Changes to a minibinder against a Blautia single-stranded DNA-binding protein

The target is single-stranded DNA-binding protein from Blautia: MFNIENHGIISGRLTAKPFVFDNSDGSRKIRINLASPNNYRNKDGSRGAQFIPLESFLPARRARKGNGVFDLMHIGDKITVSYTVKNNNYTDSATGQPVYGLVLQIETVKLDESKATTAARQAARAAETAEPEKAEAGTRKGTKSDRKAA

The starting minibinder is: SEREKERMRMKGAEQLYYALQKNDGEISLRHLRRMVRRIVEELGFTGSIEKDDDGDFLLRLNSPNGNSVKMQITEEQAKSLLEVLQ

A model of the two together, with the target as the first chain:
């Protein structure tokens, strides 16, 4: 639900497939992590990114129908999400200290790339995984600079 | 209470998820095994490695109370965790 008084939009590329929590009552929480490039450069000329976690909650009846758009998400995909900001306060079980945090709760998702584009990226990644040493076997010892360029 | 125990278990599994996000996902295999061993042996989770339709590896952790989590791991991490999950 859109909340004009508490609303934001962020675009970025996924750093991993969605993280899925299945609760025993049948509900589900899904988290994604987006790398969103800064709109400025550091003093050294480089451009960093913000790594922003966002989450969605699926009540049991929605969860039974599947994960919707989240099942279409893969590492590297560019997406735009709208969100509302909510409190996320808890006690850190390792330290016993309170954590006063925030969570960005997803309202809407837009997949920014065509299916052809995302499929091509997935195919390229699958081929690289099946033959992980192909590029290294061909170049020996000089690959560090080449990997940064790629 | 059992509800409080389950909350603590799930927070433990959630800490693993956050650790996988730190340092651009660079966690040592020894540290990863140690965290997962605690989750299984001390918190009572059962764990398994799944490979999805895309060929990616997922760590599934199931709590005694029927909650579960799935998180993506690398193939190297999956191979390392087999000794802890058996």
């Amino acid at each position: 639900m859109f909340n004009i008084e508490n609303h934001g939009i962020i675009s970025g590329r996924l750093t991993a497939k969605p993280f899925v929590f299945d609760n025993s009552d049948g509900s589900r929480k899904i988290r994604i992590n987006l790398a969103s490039p800064n709109n400025y450069r550091n003093k050294d000329g480089s451009r960093g990114a913000q790594f922003i976690p966002l989450e969605s909650f699926l009540p049991a009846r929605r969860a039974r129908k599947g994960n919707g758009v989240f099942d279409l998400m893969h590492i590297g995909d560019k997406i735009t999400v709208s969100y509302t900001v909510k409190n996320n306060n808890y006690t850190d079980s390792a330290t016993g200290q309170p954590v006063y945090g925030l969570v960005l709760q997803i309202e809407t998702v837009k997949l920014d790339e065509s299916k052809a584009t995302t499929a091509a990226r997935q195919a390229a990644r699958a081929a690289e995984t099946a033959e992980p040493e192909k590029a290294e076997a061909g170049t020996r010892k000089g690959t560090k600079s080449d990997r940064k360029a790629a | 209470s059992e509800r409080e125990k389950e909350r603590m278990r799930m927070k433990g599994a959630e800490q693993l998820y956050y650790a996988l996000q730190k340092n651009d996902g660079e966690i040592s295999l020894r540290h990863l095994r140690r965290m997962v061993r605690r989750i299984v042996e001390e918190l009572g989770f059962t764990g398994s490695i799944e490979k999805d339709d895309d060929g990616d590896f997922l760590l599934r952790l199931n709590s005694p109370n029927g909650n579960s989590v799935k998180m993506q791991i690398t193939e190297e991490q999956a191979k390392s965790l087999l000794e802890v999950l058996q």

All structures and effects described here come from computation, not from experiment.

Step 1. With the starting binder as the reference, what does Tyr17Arg/Asp52Asn do?

Prediction: A large loss is expected, and the variant cannot be reliably placed on the target. In the reference, Tyr17 on the first helix rests against target Phe19, and Asp52 on the first strand forms a salt bridge with target Lys17. Losing either the aromatic ring or the negative charge could be responsible.

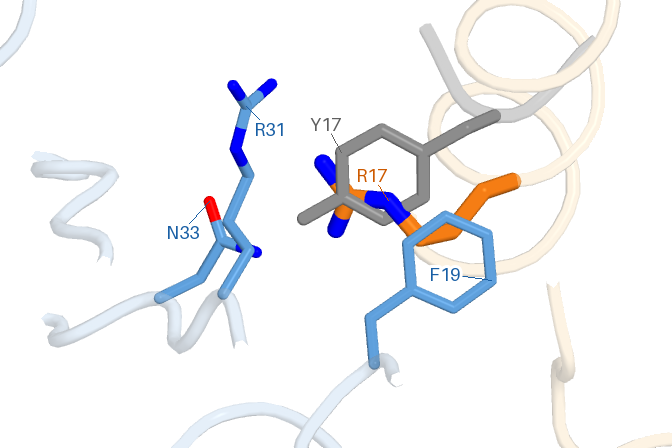
Tyr17Arg with target Phe19, Arg31 and Asn33, showing the old side chain in gray, the new in orange and target residues in blue. Dashes in these pictures mark polar contacts in a single prediction; the text follows the consensus of the predictions, so the two can differ.

Step 2. How does Lys70Ile, on the binder's third strand, fare?

Prediction: It is expected to reduce affinity. The backbone hydrogen bond to target Val20 survives, so local contacts do not explain the result. Elsewhere, binder Arg7 gains a hydrogen bond to the backbone of target Asn89, but binder Asp54 loses its packing against target Lys17 and its hydrogen bond to His74.

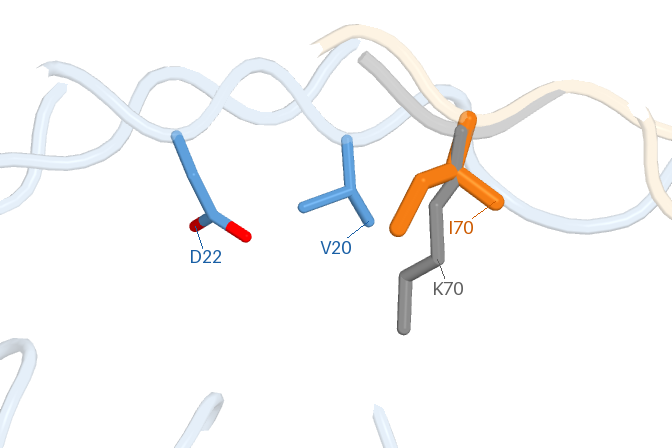
Lys70Ile with target Val20 and Asp22.

Step 3. What follows from Asp52Gln alone?

Prediction: The change is predicted to be very damaging, leaving no dependable binding mode. A neutral amide cannot reproduce the salt bridge to target Lys17, which suggests that the charge matters here and may also have mattered in step 1.

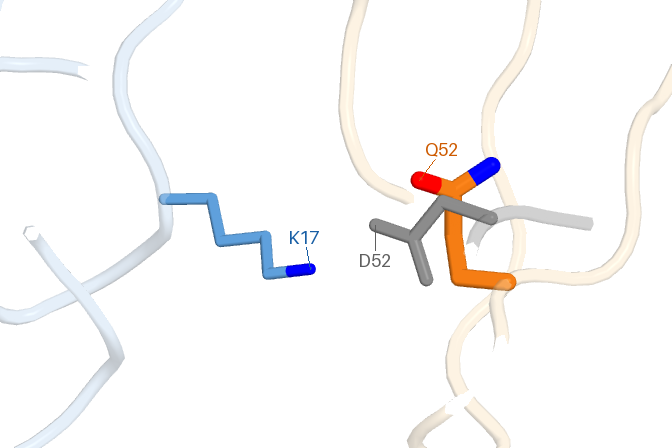
Asp52Gln overlaid on the reference pose, with target Lys17.

Step 4. What is the effect of Lys11Met/Gln72Met?

Prediction: This variant is expected to be a weaker binder. Its Met11 touches target Tyr90, as the lysine does. On the third strand, Met72 contacts target Ala16, Lys17 and Ile75 but gives up glutamine's hydrogen bond to the Lys17 backbone, and binder Asp54 loses its bond to target His74. The added packing may not repay these polar losses.

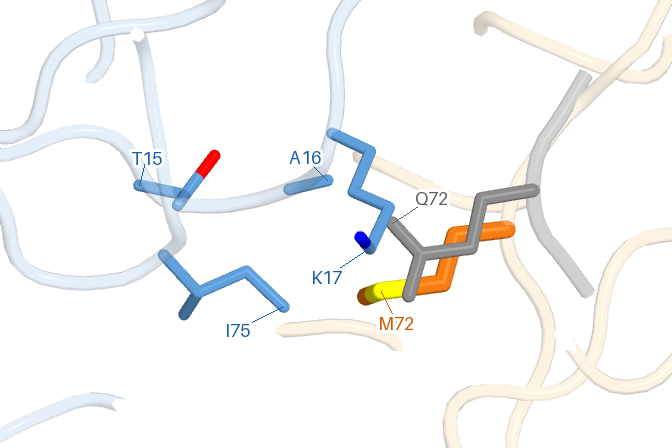
Gln72Met with target Thr15, Ala16, Lys17 and Ile75.

Step 5. What happens with Asp54Phe, in a binder loop?

Prediction: Affinity is expected to fall sharply, and no credible complex emerges. In the reference, Asp54 lies against target Lys17, pairs with its charge and hydrogen-bonds to target His74. Phenylalanine can supply neither polar interaction, a likely reason for the loss.

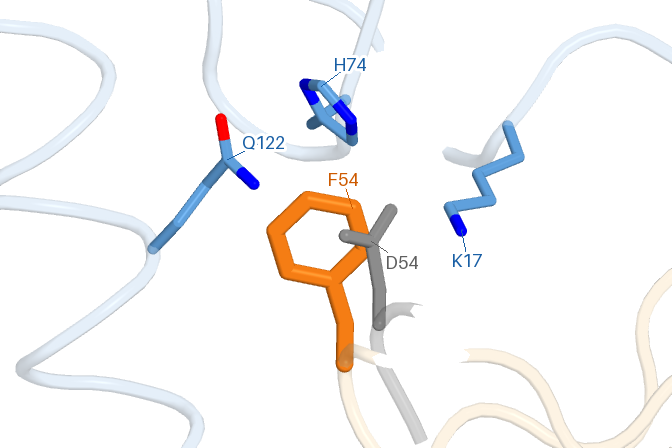
Asp54Phe overlaid on the reference pose, with target Lys17, His74 and Gln122.

Step 6. How does Gln15Ile/Asn67Asp compare with the reference?

Prediction: The pair is predicted to be tolerated, without benefit, and is not kept. Binder position 15 has no lasting target contact in either form. Asp67 retains the hydrogen bond to the backbone of target Ser24 but not the contact with Asn23. Binder Glu14 replaces Tyr18 in packing against target Arg31, and binder Gln21 loses its bond to target Asn33.

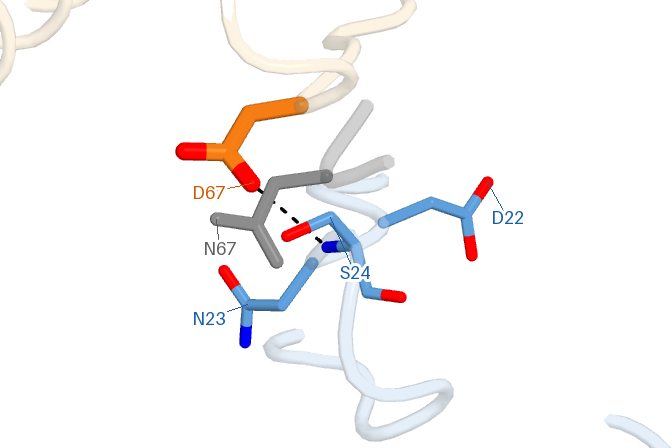
Asn67Asp with target Asp22, Asn23 and Ser24.

Step 7. Where does Tyr18Asn/Asp52Val lead?

Prediction: It brings a large predicted loss, with the binder's placement uncertain. In the reference, Tyr18 leans on target Arg31 and hydrogen-bonds to it. Asparagine may be too short for this, but valine also removes a salt bridge to target Lys17, which step 3 suggests could suffice.

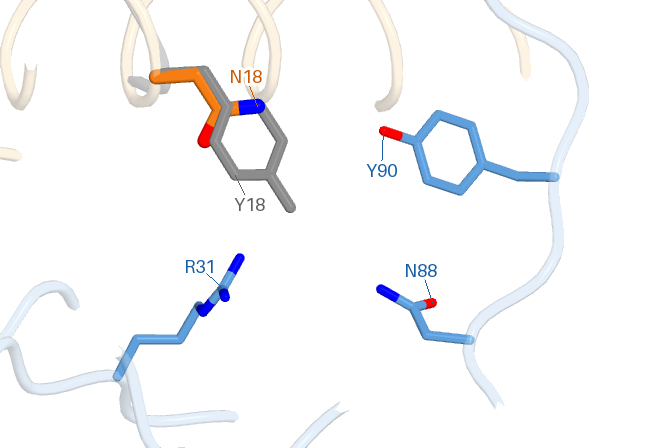
Tyr18Asn overlaid on the reference pose, with target Arg31, Asn88 and Tyr90.

Step 8. What does Gln15Ile/Ser68Phe do?

Prediction: A much weaker binder is expected, with no trustworthy docking arrangement. Binder Ser68 pairs backbone to backbone with target Asp22, and a bulky ring might disturb that pairing. Since Ile15 is tolerated in step 6, Phe68 is the likelier cause, though it is not tested alone.

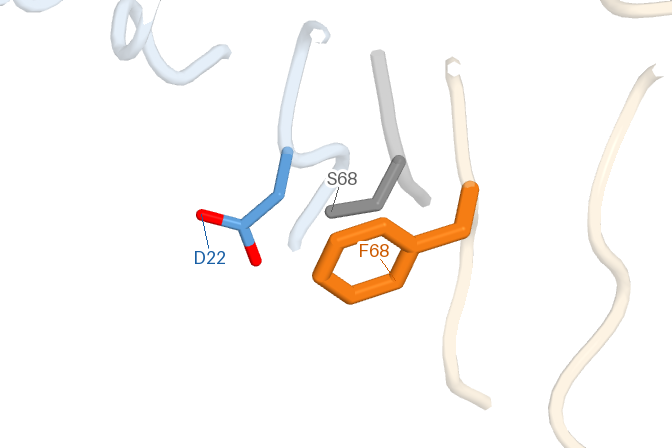
Ser68Phe with target Asp22.

Step 9. How does the third strand respond to Val69Met?

Prediction: Modelled affinity is about unchanged, so the starting design remains the reference. Both side chains sit against target Phe19 and Phe21, an aromatic patch that apparently accepts either hydrophobic shape.

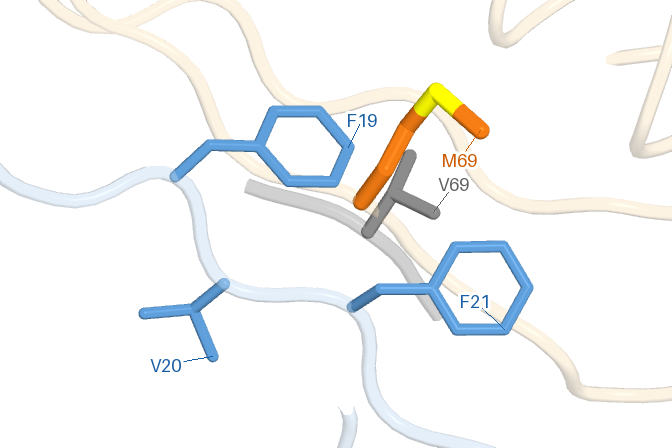
Val69Met with target Phe19, Val20 and Phe21.

Step 10. What comes of Arg3Glu/Lys11Arg in the first helix?

Prediction: The pair is expected to enhance affinity, and this variant becomes the reference. The contacts do not explain why. Binder position 3 has no persistent partner before or after, and Arg11 does not hold lysine's contact with target Tyr90 in this model. Binder Tyr18 also stops packing against target Arg31, and binder Gln21 loses its bond to target Asn33.

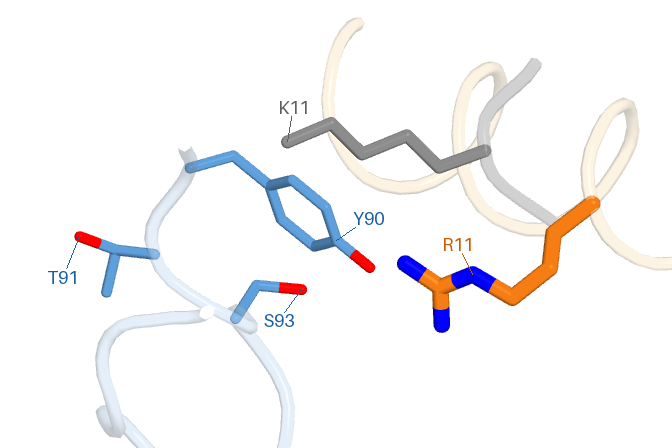
Lys11Arg with target Tyr90, Thr91 and Ser93.

Step 11. What is the effect of Leu58Phe, on the second strand?

Prediction: The change is predicted to be advantageous and is carried forward. Leucine makes no consistent target contact, whereas phenylalanine reaches target Lys17. The larger ring plausibly covers the hydrocarbon part of that lysine, complementing the binder aspartates that engage its charged tip.

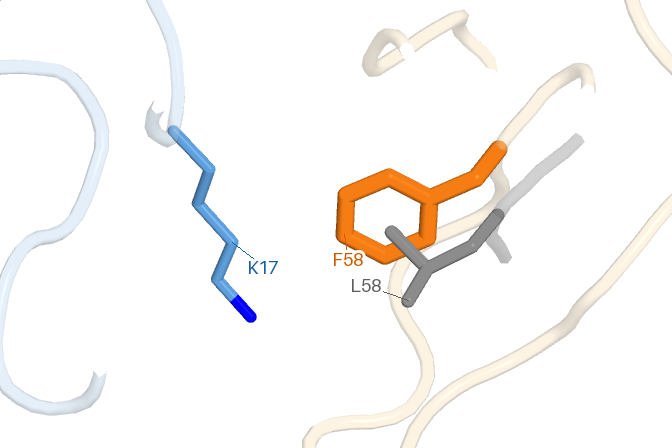
Leu58Phe with target Lys17.

Step 12. How does Tyr18Met/Asp54Ser fare?

Prediction: It is expected to reduce affinity greatly, and the binder shifts position. Met18 only grazes target Arg31 and Asn33, without tyrosine's hydrogen bond to Arg31. Ser54 hardly reaches target Lys17, and aspartate's salt bridge and bond to target His74 are gone. Both changes may contribute.

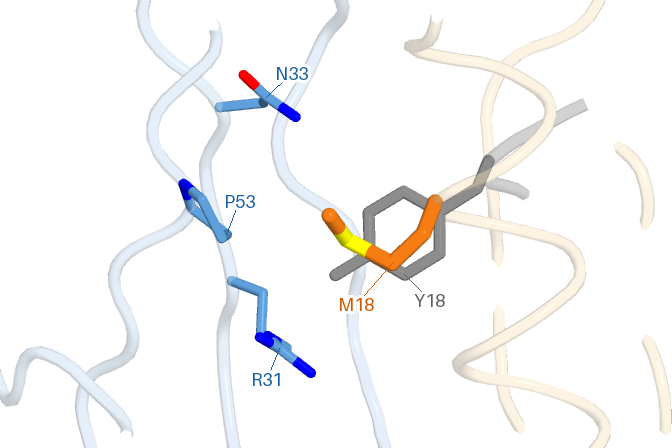
Tyr18Met with target Arg31, Asn33 and Pro53.

Step 13. What happens with Met71His, on the third strand?

Prediction: The predicted loss is large, and no reliable complex is found. Binder Met71 nestles against target Phe19, and the more polar, less flexible histidine probably suits that surface poorly.

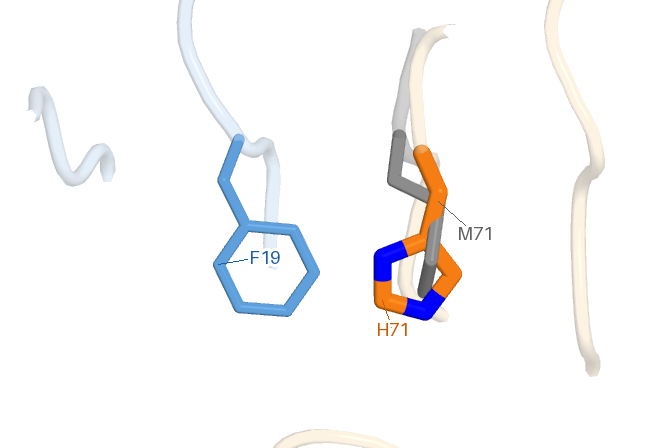
Met71His overlaid on the reference pose, with target Phe19.

Step 14. What follows from Arg60His, on the second strand?

Prediction: This variant is expected to be a far weaker binder. Arginine forms a salt bridge with target Asp22, whereas the shorter, mostly neutral histidine finds no stable partner. A new contact between binder Asn67 and target Asn23 apparently does not compensate.

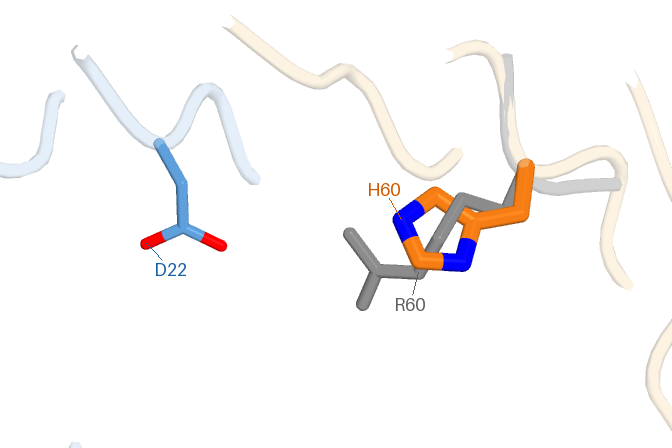
Arg60His with target Asp22.

Step 15. How does Arg11Pro/Ser28Ile compare with the reference?

Prediction: The pair is predicted to be severely damaging, leaving the binding mode unresolved. In the current reference, Arg11 does touch target Tyr90, while the binder's loop residue Ser28 has no regular target contact. Proline lacks a backbone amide hydrogen and could distort the first helix, though a role for Ile28 cannot be excluded.

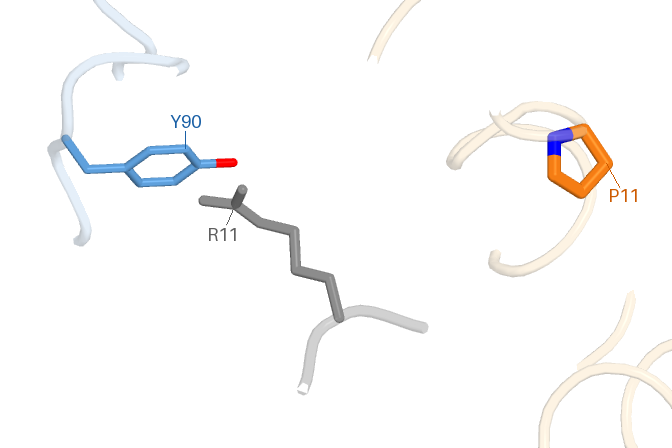
Arg11Pro overlaid on the reference pose, with target Tyr90.

Step 16. What does Arg11Lys/Asp54Tyr do?

Prediction: A steep drop in affinity is expected. Lys11 loses arginine's contact with target Tyr90. Tyr54 lies against target His74 and Gln122 but forfeits the salt bridge to Lys17 and the hydrogen bond to His74. This fits a need for aspartate, as in steps 5 and 12, although the return to lysine may also cost something.

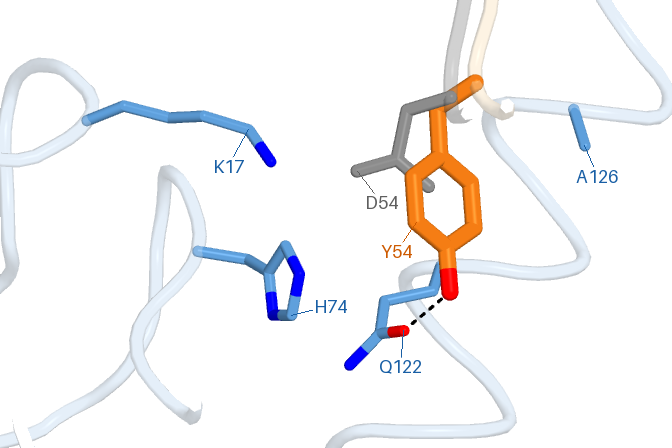
Asp54Tyr with target Lys17, His74, Gln122 and Ala126, the reference binder overlaid on the new pose.

Step 17. Where does Gly12Ala/Asn67Gln lead?

Prediction: The variant is expected to be a stronger binder and becomes the reference. Gln67 trades a hydrogen bond to the backbone of target Ser24 for packing against Phe21. Like glycine, Ala12 has no lasting target contact, but it may steady the first helix. Along that helix, Glu6 gains a hydrogen bond to target Ser24, Ala13 meets target Phe21, and Glu14 settles against target Arg31. Neither change can be credited alone.

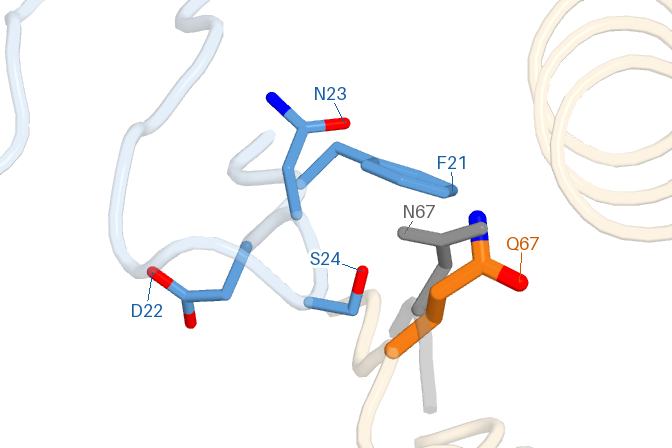
Asn67Gln with target Phe21, Asp22, Asn23 and Ser24.

The best design overall carries Arg3Glu/Lys11Arg/Gly12Ala/Leu58Phe/Asn67Gln, with a confidently modelled interface and a large predicted gain over the start.

Its sequence is: SEEEKERMRMRAAEQLYYALQKNDGEISLRHLRRMVRRIVEELGFTGSIEKDDDGDFFLRLNSPNGQSVKMQITEEQAKSLLEVLQ

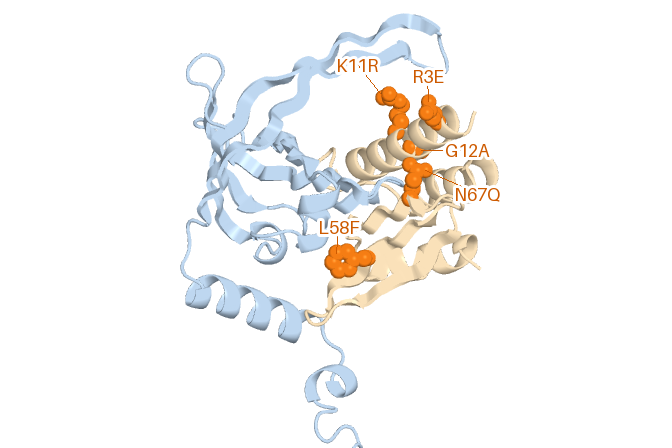
The final complex, with the target in pale blue, the binder in pale orange and side chains that differ from the start as orange spheres.

For this target, the predictions favor a binder that surrounds target Lys17 with aspartates at positions 52, 54 and 56 and an aromatic ring at 58. They also favor arginine at binder position 60, which can pair with target Asp22. The binder's third strand lines up with the target backbone through hydrogen bonds from Ser68, Lys70 and Gln72.

Target Phe19 and Phe21 appear to want largely nonpolar cover, supplied by binder Met10, Ala13, Tyr17, Met71 and either valine or methionine at 69. From the helix, binder Glu14 pairs with target Lys29 and Arg31, and binder Tyr18 hydrogen-bonds to that arginine. The binder combinations Glu3 with Arg11 and Ala12 with Gln67 are favored as pairs.

The predictions argue against removing the charge at binder positions 52, 54 or 60, and against isoleucine at 70 or histidine at 71. Less certainly, since these changes come only in pairs, they discourage proline within the first helix, a bulky ring at 68 and replacing binder Tyr17, Tyr18 or Gln72.